Fitting a helical minibinder to a sigma factor-like DNA-binding protein

A tryptophan stands near one end of the binding site on this target, a sigma factor-like helix-turn-helix DNA-binding protein from Eubacteriales. From there the site runs along neighbouring helices, where hydrophobic side chains are interspersed with arginines and a few acidic residues. The binder is a 71-residue miniprotein that lays two helices against this surface. All the structures and effects described here are predictions from a model, and none has been checked by experiment.

Target sequence: MNNREKIKWLEQYRREQSRLRMLCTELDALRAQGWELCRARDGREDAPMPDWLARDLAQARQEMEVQGARCVLLRRRVVKAISRLEDERQREVLCRRFLQGQTVAEAADEMGVVPRRVEQLQTEGVRLLAVEVQETGTETAKKARLKRGTPDL

Starting binder: DDEDEEGDELIRELARAQRRFRRVYRRFIAVQRREDEEDDEDDEEVIRELLRQLLELLDKIEKLIYKLLAQ

Predicted structure:
Amino acid sequence: MNNREKIKWLEQYRREQSRLRMLCTELDALRAQGWELCRARDGREDAPMPDWLARDLAQARQEMEVQGARCVLLRRRVVKAISRLEDERQREVLCRRFLQGQTVAEAADEMGVVPRRVEQLQTEGVRLLAVEVQETGTETAKKARLKRGTPDL
Amino acid sequence: DDEDEEGDELIRELARAQRRFRRVYRRFIAVQRREDEEDDEDDEEVIRELLRQLLELLDKIEKLIYKLLAQ
């Protein structure tokens, strides 16, 4: 993989985490409705218990858990790849930038260096990063072979 | 190694919460179907209690997922 492809791979975790946050936000509205229906003290809202509410909660839970599992597994792959770097400062920059989501300026401030130094550490860390392509690489290789018609030897 | 112990416990807690959610959900649906047919006041209170449990389990599941992501 070239450096651009490695950066896109590193950025994957933050995107999937953002999607998880969106699903959780959508669930907040359903939970708010559910808690309102649980309040029996007043009895002023005599609306019958909607049959769709529990089903929608269960569906949203499943979507959240599926997306959460994707995030956990991807995070583990990213952490493993970063942990193989020998340079501690390169590891720290990649963690701050791609796991914690800090900007270059934020990482520089916390590390006590200028932003250009963070960019240098990132570029060299990415260059040295060993990314093992699993499912995506297999699918990409098949598509490229079919597109070009080259036999696999 | 030492950090793996905490992560493994979080995964086990998550699995327990997921199983309990499915169990409570199935009971909620069964009781709600019965209540629609007979309009039993005791069933209305049971349904509300089961909904409360589902909501608490959702909160726990979400928190456990984010604890795993904070490692």

In the starting complex, the binder's second helix makes most of the contacts. Its Leu51 and Leu55 lie over the target's Gly34, with Leu55 also touching Trp35, and its Asp59 and Glu62 form salt bridges with the target's Arg31. Further along, binder Leu68 and Leu69 meet target Val72. The binder's first helix adds Gln18, Phe21, Tyr25 and Phe28. Each step below makes one or more swaps in the binder and is compared with the running best, which is at first the starting design.

The first step is L68K, and computed binding goes down sharply. The binder's Leu68, near the end of the second helix, rests against the target's Val72. With lysine there, the model finds no reliable placement for the binder, so the new contacts are unknown. A likely explanation is that a charged group suits a valine neighbour poorly, especially with the target's Arg76 nearby. Leu68 is retained.

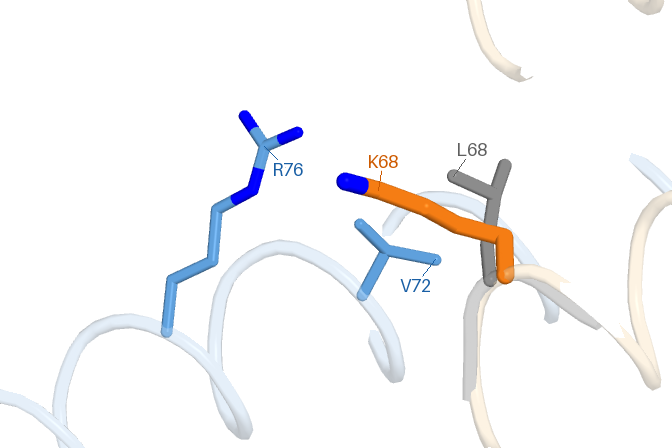
The L68K variant is overlaid on the earlier pose near Val72 and Arg76, with the old side chain in gray, the new one in orange and target residues in blue. These views use one predicted model apiece and draw its polar contacts as dashes; a bond that most other predictions lack is treated as absent in the text.

The second step combines Y25K and L69F, giving what is expected to be a much weaker binder. Tyr25, on the binder's first helix, covers the target's Ala54, Arg55 and Ala58, while Leu69 on the second sits against target Tyr13, Cys71 and Val72. The variant has no dependable pose. Lysine may be a poor cover for the alanines, and phenylalanine may crowd the site that holds leucine, but this step cannot separate the two effects. Both swaps are dropped.

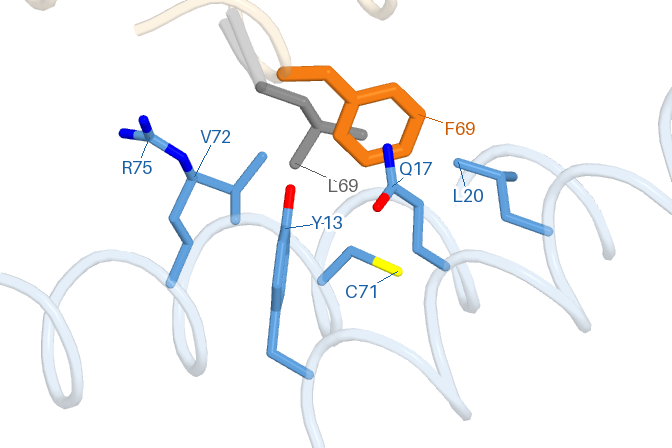
L69F is shown in the variant overlaid on the earlier pose, near target Tyr13, Leu20, Cys71, Val72 and Arg75.

Next come D59L and E62V, which together are expected to reduce affinity greatly. Both acidic residues, in the middle of the binder's second helix, originally pair with the target's Arg31. Leu59 still touches that arginine but cannot balance its charge, and Val62 keeps contact with target Met64 while losing Cys24 and Arg31. Binder Leu55 gains a backbone hydrogen bond to Arg31, which evidently does not compensate. Leaving the arginine without either acidic partner is a plausible cause of the loss, and the starting design remains the running best.

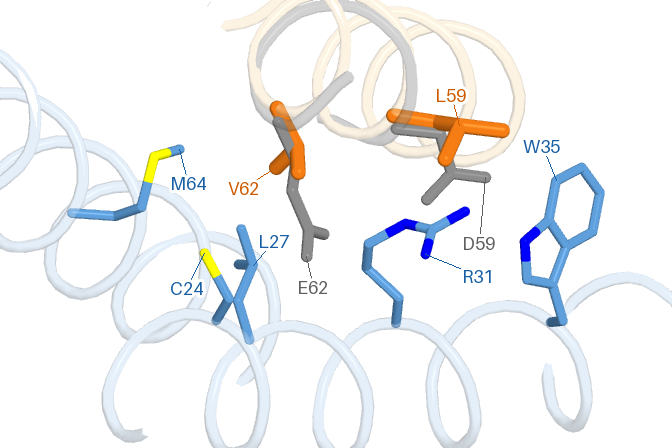
E62V and D59L are shown with target Cys24, Leu27, Arg31, Trp35 and Met64.

With Y66W, computed binding goes up. Tyrosine at this position on the binder's second helix touches only the target's Leu20, whereas tryptophan spreads over Gln17, Leu20, Arg21 and Cys24. These residues form a patch on one face of a target helix. The broader indole ring probably helps by covering both the hydrophobic residues and the carbon-rich stems of the glutamine and arginine. This variant becomes the running best, and Trp66 is carried forward.

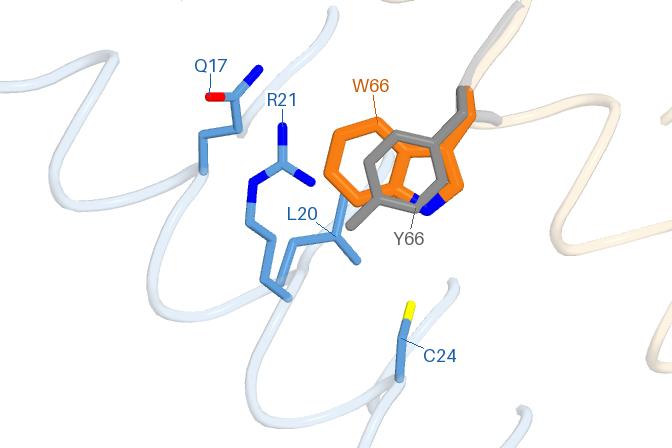
Y66W is shown beside target Gln17, Leu20, Arg21 and Cys24.

The swap I65F leaves computed binding about level. The binder's Ile65 lies against the target's Met64 and Glu65, and phenylalanine keeps Glu65 but exchanges Met64 for Gly68. A glycine leaves room on a helix surface, which may be why the ring is accommodated. Elsewhere, binder Glu44 and Arg48 gain salt bridges to target Arg41 and Asp42, while some other contacts lapse. These trades bring no net benefit, so Ile65 stays.

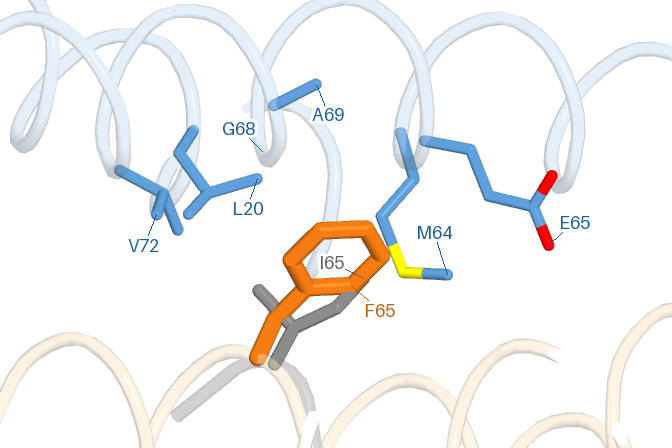
I65F is shown with target Met64, Glu65, Gly68 and their neighbours.

The following step pairs F21K with D59E and is expected to have little effect on affinity. Phe21, on the binder's first helix, lies against the target's Ala58 and Arg61. Lysine gives up Ala58 and brings a positive charge close to Arg61, but it forms a salt bridge with target Glu65 and a hydrogen bond to the backbone of the target's terminal Leu153. Binder Glu59 preserves the salt bridge to Arg31 and also lies along its side chain. The new polar contacts may offset the missing ring, although the separate effects of the swaps are unknown. Neither is adopted.

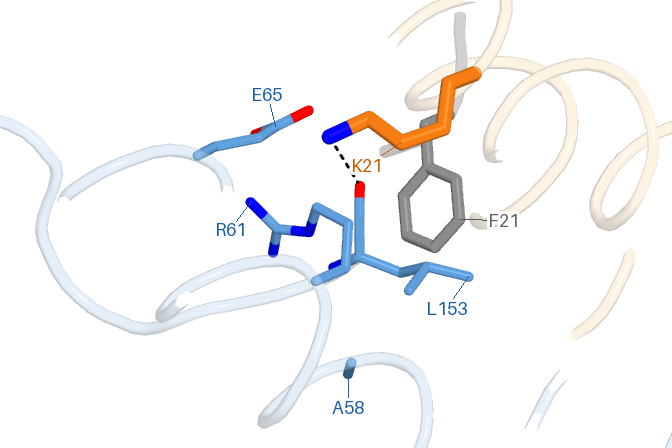
F21K is shown with target Ala58, Arg61, Glu65 and Leu153.

E13Q and Y25F together give a design expected to bind about as well as the running best. The binder's position 13 makes no lasting contact with the target as either glutamate or glutamine. At position 25, removing the hydroxyl loses contact with target Arg55 and Leu153, but the ring still covers Ala54 and Ala58. Nearby, binder Gln18 switches its hydrogen bond from target Glu65 to Arg61. The result suggests that the hydroxyl is dispensable while the ring remains over the alanines. The running best is unchanged.

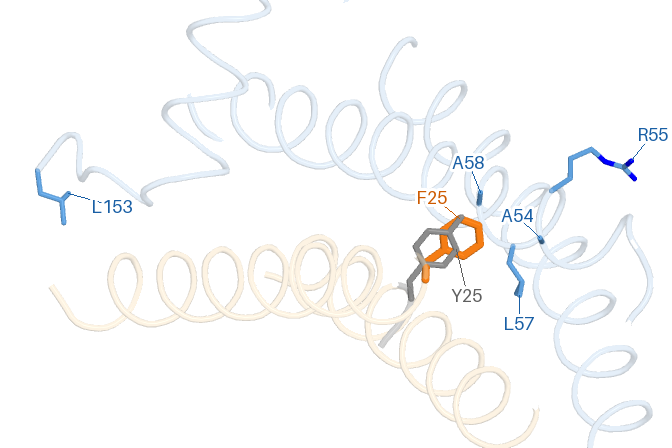
Y25F is shown with target Ala54, Arg55, Leu57, Ala58 and Leu153.

F21M on its own is expected to make a weaker binder. Methionine keeps the contact with the target's Arg61 but loses Ala58. The hydrogen bond from binder Gln18 to target Glu65 also disappears, as does the contact between binder Leu55 and target Leu57. A flexible chain probably fills this space less well than a flat ring, and unlike the lysine tried earlier, methionine has no salt bridge to offer in return. Phe21 is kept.

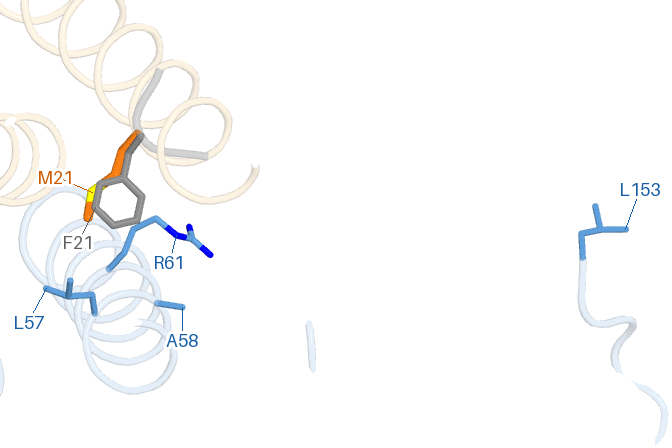
F21M is shown with target Leu57, Ala58, Arg61 and Leu153.

After D36E, computed binding is essentially unchanged. Asp36, at the end of the binder's first helix, sits close to the target's Asp51, a loop residue of the same charge. Glutamate is longer but still negative and still close, so any repulsion presumably persists. The swap does not test whether removing the charge would help, and it is not carried forward.

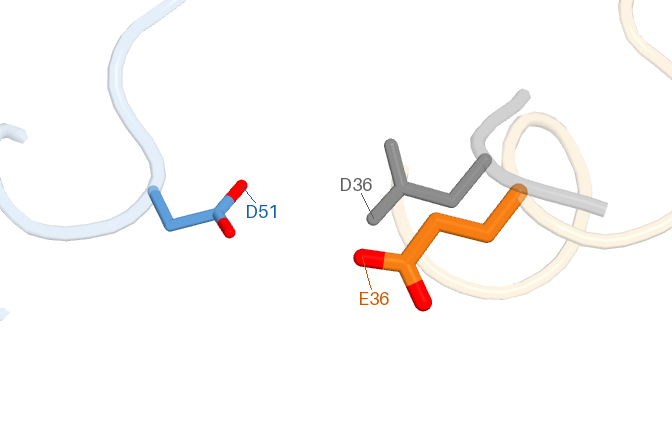
D36E is shown near target Asp51.

Q71V, at the binder's C-terminus, is expected neither to enhance nor to reduce affinity appreciably. Gln71 makes a backbone hydrogen bond with the target's Arg75, whereas valine only grazes that residue. Chain ends are often mobile and exposed to water, which may explain why this bond counts for little. Gln71 remains.

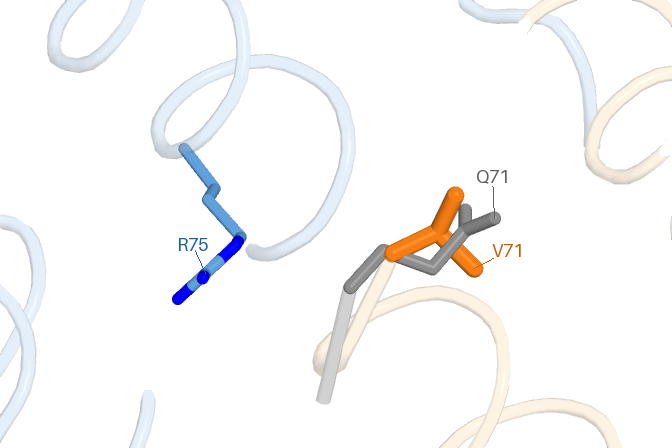
Q71V is shown beside target Arg75.

With R22W and E62I, computed binding holds roughly steady. The binder's Arg22 only brushes the target's Leu153, and tryptophan finds no stable contact. Ile62 gives up the salt bridge to target Arg31 and the contacts with Cys24 and Met64, settling instead against Leu27 and Arg31. It also removes a negative charge from beside target Asp28. Binder Asp59 is still present here, unlike in the D59L and E62V variant, so one acidic partner for Arg31 may be enough, though the different side chains at position 62 could also matter. Neither swap is kept.

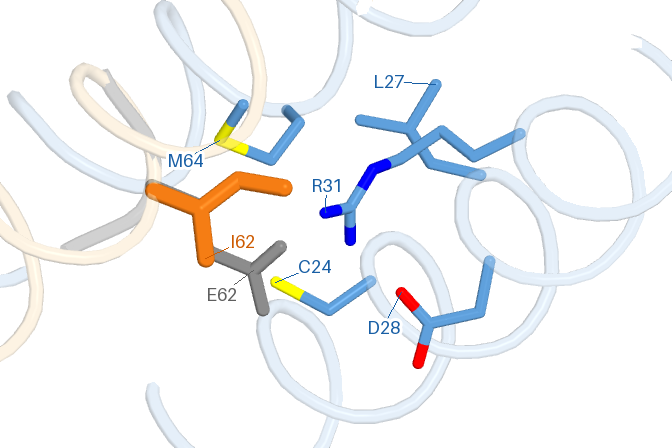
E62I is shown with target Cys24, Leu27, Asp28, Arg31 and Met64.

The next step, R52K with L55V, sends computed binding steeply down. Both positions are on the binder's second helix, by the target's Trp35, and Lys52 touches that ring as Arg52 did. Val55 keeps target Arg31, Gly34 and Trp35 but no longer reaches Leu57. The shorter, branched valine may leave a gap between the target's helices, and it favors helix formation less than leucine does. Still, the contacts change little for so large a drop, and a part for the lysine cannot be excluded. Both original residues stay.

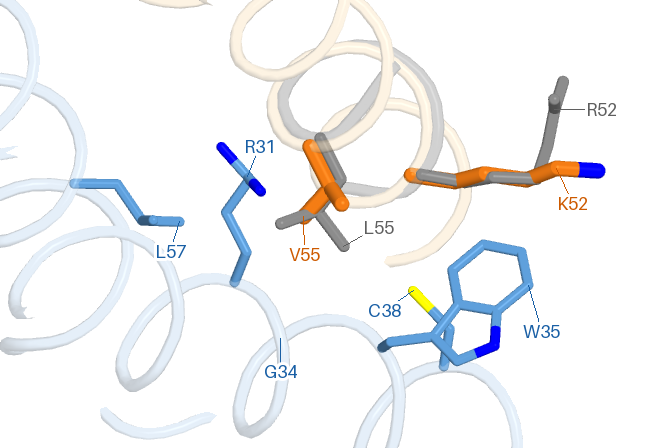
L55V and R52K are shown with target Arg31, Gly34, Trp35, Cys38 and Leu57.

Combining Q18M with F21M is expected to reduce affinity. The binder's Met18 still touches the target's Glu65 but cannot reproduce the glutamine's hydrogen bond, and Met21 again keeps Arg61 while losing Ala58. New salt bridges, from binder Asp8 to target Arg76 and from binder Arg22 to target Glu65, do not make up the difference. Since F21M is unfavorable alone, it could account for the result without any added cost from Q18M. The pair is set aside.

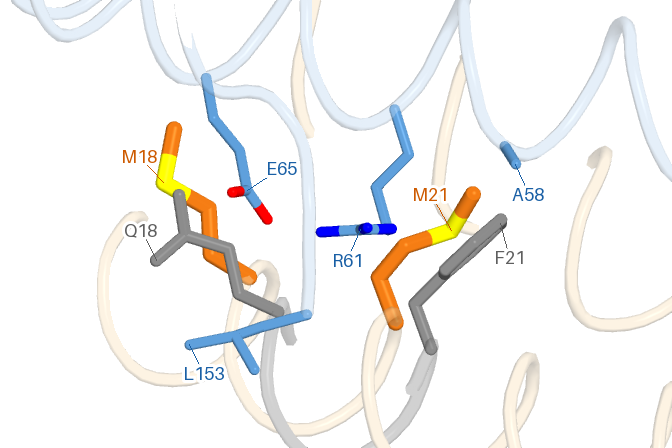
Q18M and F21M are shown with target Ala58, Arg61, Glu65 and Leu153.

The L69R variant is expected to be a far weaker binder. In the running best, the binder's Leu69 nestles against the target's Cys71 and Val72 and makes a backbone hydrogen bond with Arg75. With arginine, the model cannot settle on a trustworthy complex. As at position 68, the likely problem is a positive charge placed against a hydrophobic surface that already has arginines along its border. The swap is discarded.

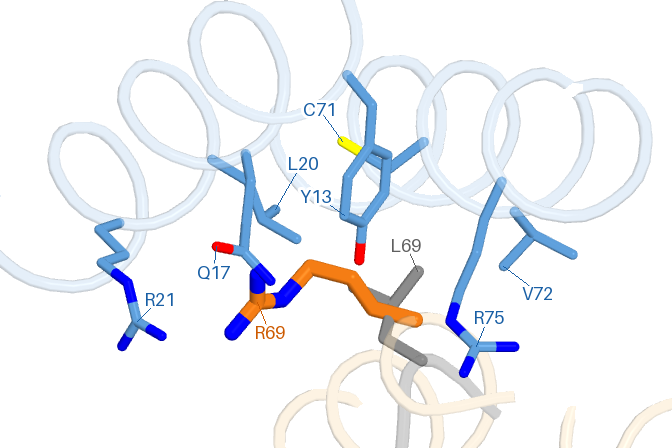
The L69R variant is overlaid on the earlier pose near target Tyr13, Leu20, Cys71, Val72 and Arg75.

When L69F is made alone, computed binding goes down. Phenylalanine retains the target's Cys71 and Val72 and adds Leu20, but the backbone hydrogen bond to Arg75 is lost. The bulkier ring may shift the end of the binder's helix, so that touching more of the target does not mean fitting it better. This swap probably contributed to the earlier loss alongside Y25K, although that variant lacked Trp66 and fell further. Leu69 stays.

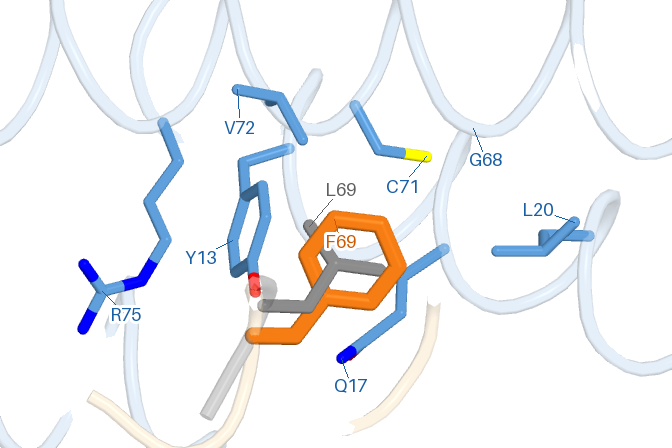
L69F is shown with target Tyr13, Leu20, Gly68, Cys71, Val72 and Arg75.

G7F and E44K together are expected to enhance affinity. Gly7, near the start of the binder's first helix, has no steady contact, whereas phenylalanine reaches the target's Val72 and Arg76. Position 44, on the binder's second helix, makes no lasting contact as either glutamate or lysine. A few contacts elsewhere are lost, including that of binder Ile61 with target Arg61. The ring's new coverage is the more visible explanation for the gain, but lysine also makes this acidic binder less negative, and neither swap is tested alone. Both enter the running best.

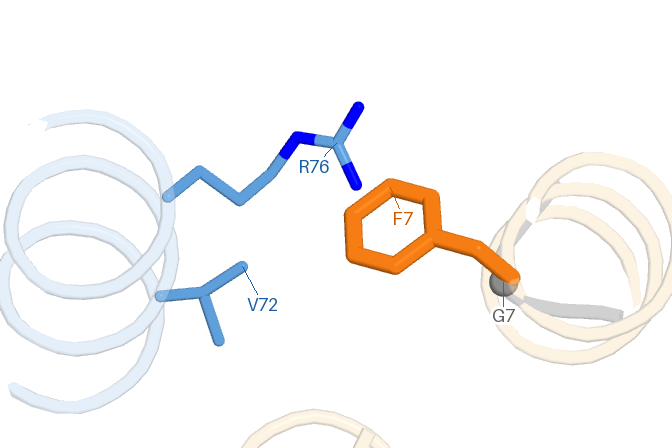
G7F is shown beside target Val72 and Arg76.

The best design overall therefore carries G7F, E44K and Y66W. It is expected to be a stronger binder than the starting design, and its interface is modelled with confidence.

Final binder: DDEDEEFDELIRELARAQRRFRRVYRRFIAVQRREDEEDDEDDKEVIRELLRQLLELLDKIEKLIWKLLAQ

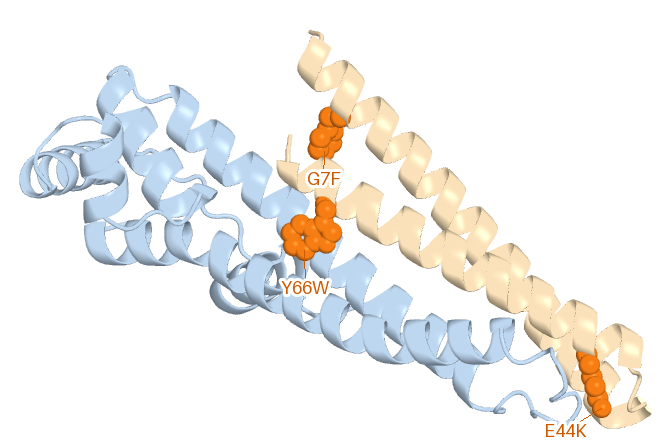
The final complex is shown with the target in pale blue, the binder in pale orange and the side chains that differ from the start as orange spheres.

For this target, the predictions favor a hydrophobic face on the binder's second helix, with leucine at positions 68 and 69 near the target's Val72 and tryptophan at 66 over the patch around Leu20. They also favor keeping binder Leu55 and Arg52 by target Trp35, and an acidic partner for target Arg31, most plausibly at binder position 59. On the first helix, aromatic rings at 21 and 25 suit the surface around target Ala58, and phenylalanine at 7, introduced together with Lys44, extends the interface to Val72 and Arg76. Binder positions 13, 22, 62, 65 and 71 appear more tolerant. The changes predicted to be worth avoiding are a positive charge at 68 or 69, phenylalanine at 69, methionine at 21, the R52K and L55V pair, and the removal of both acidic residues that face the target's Arg31.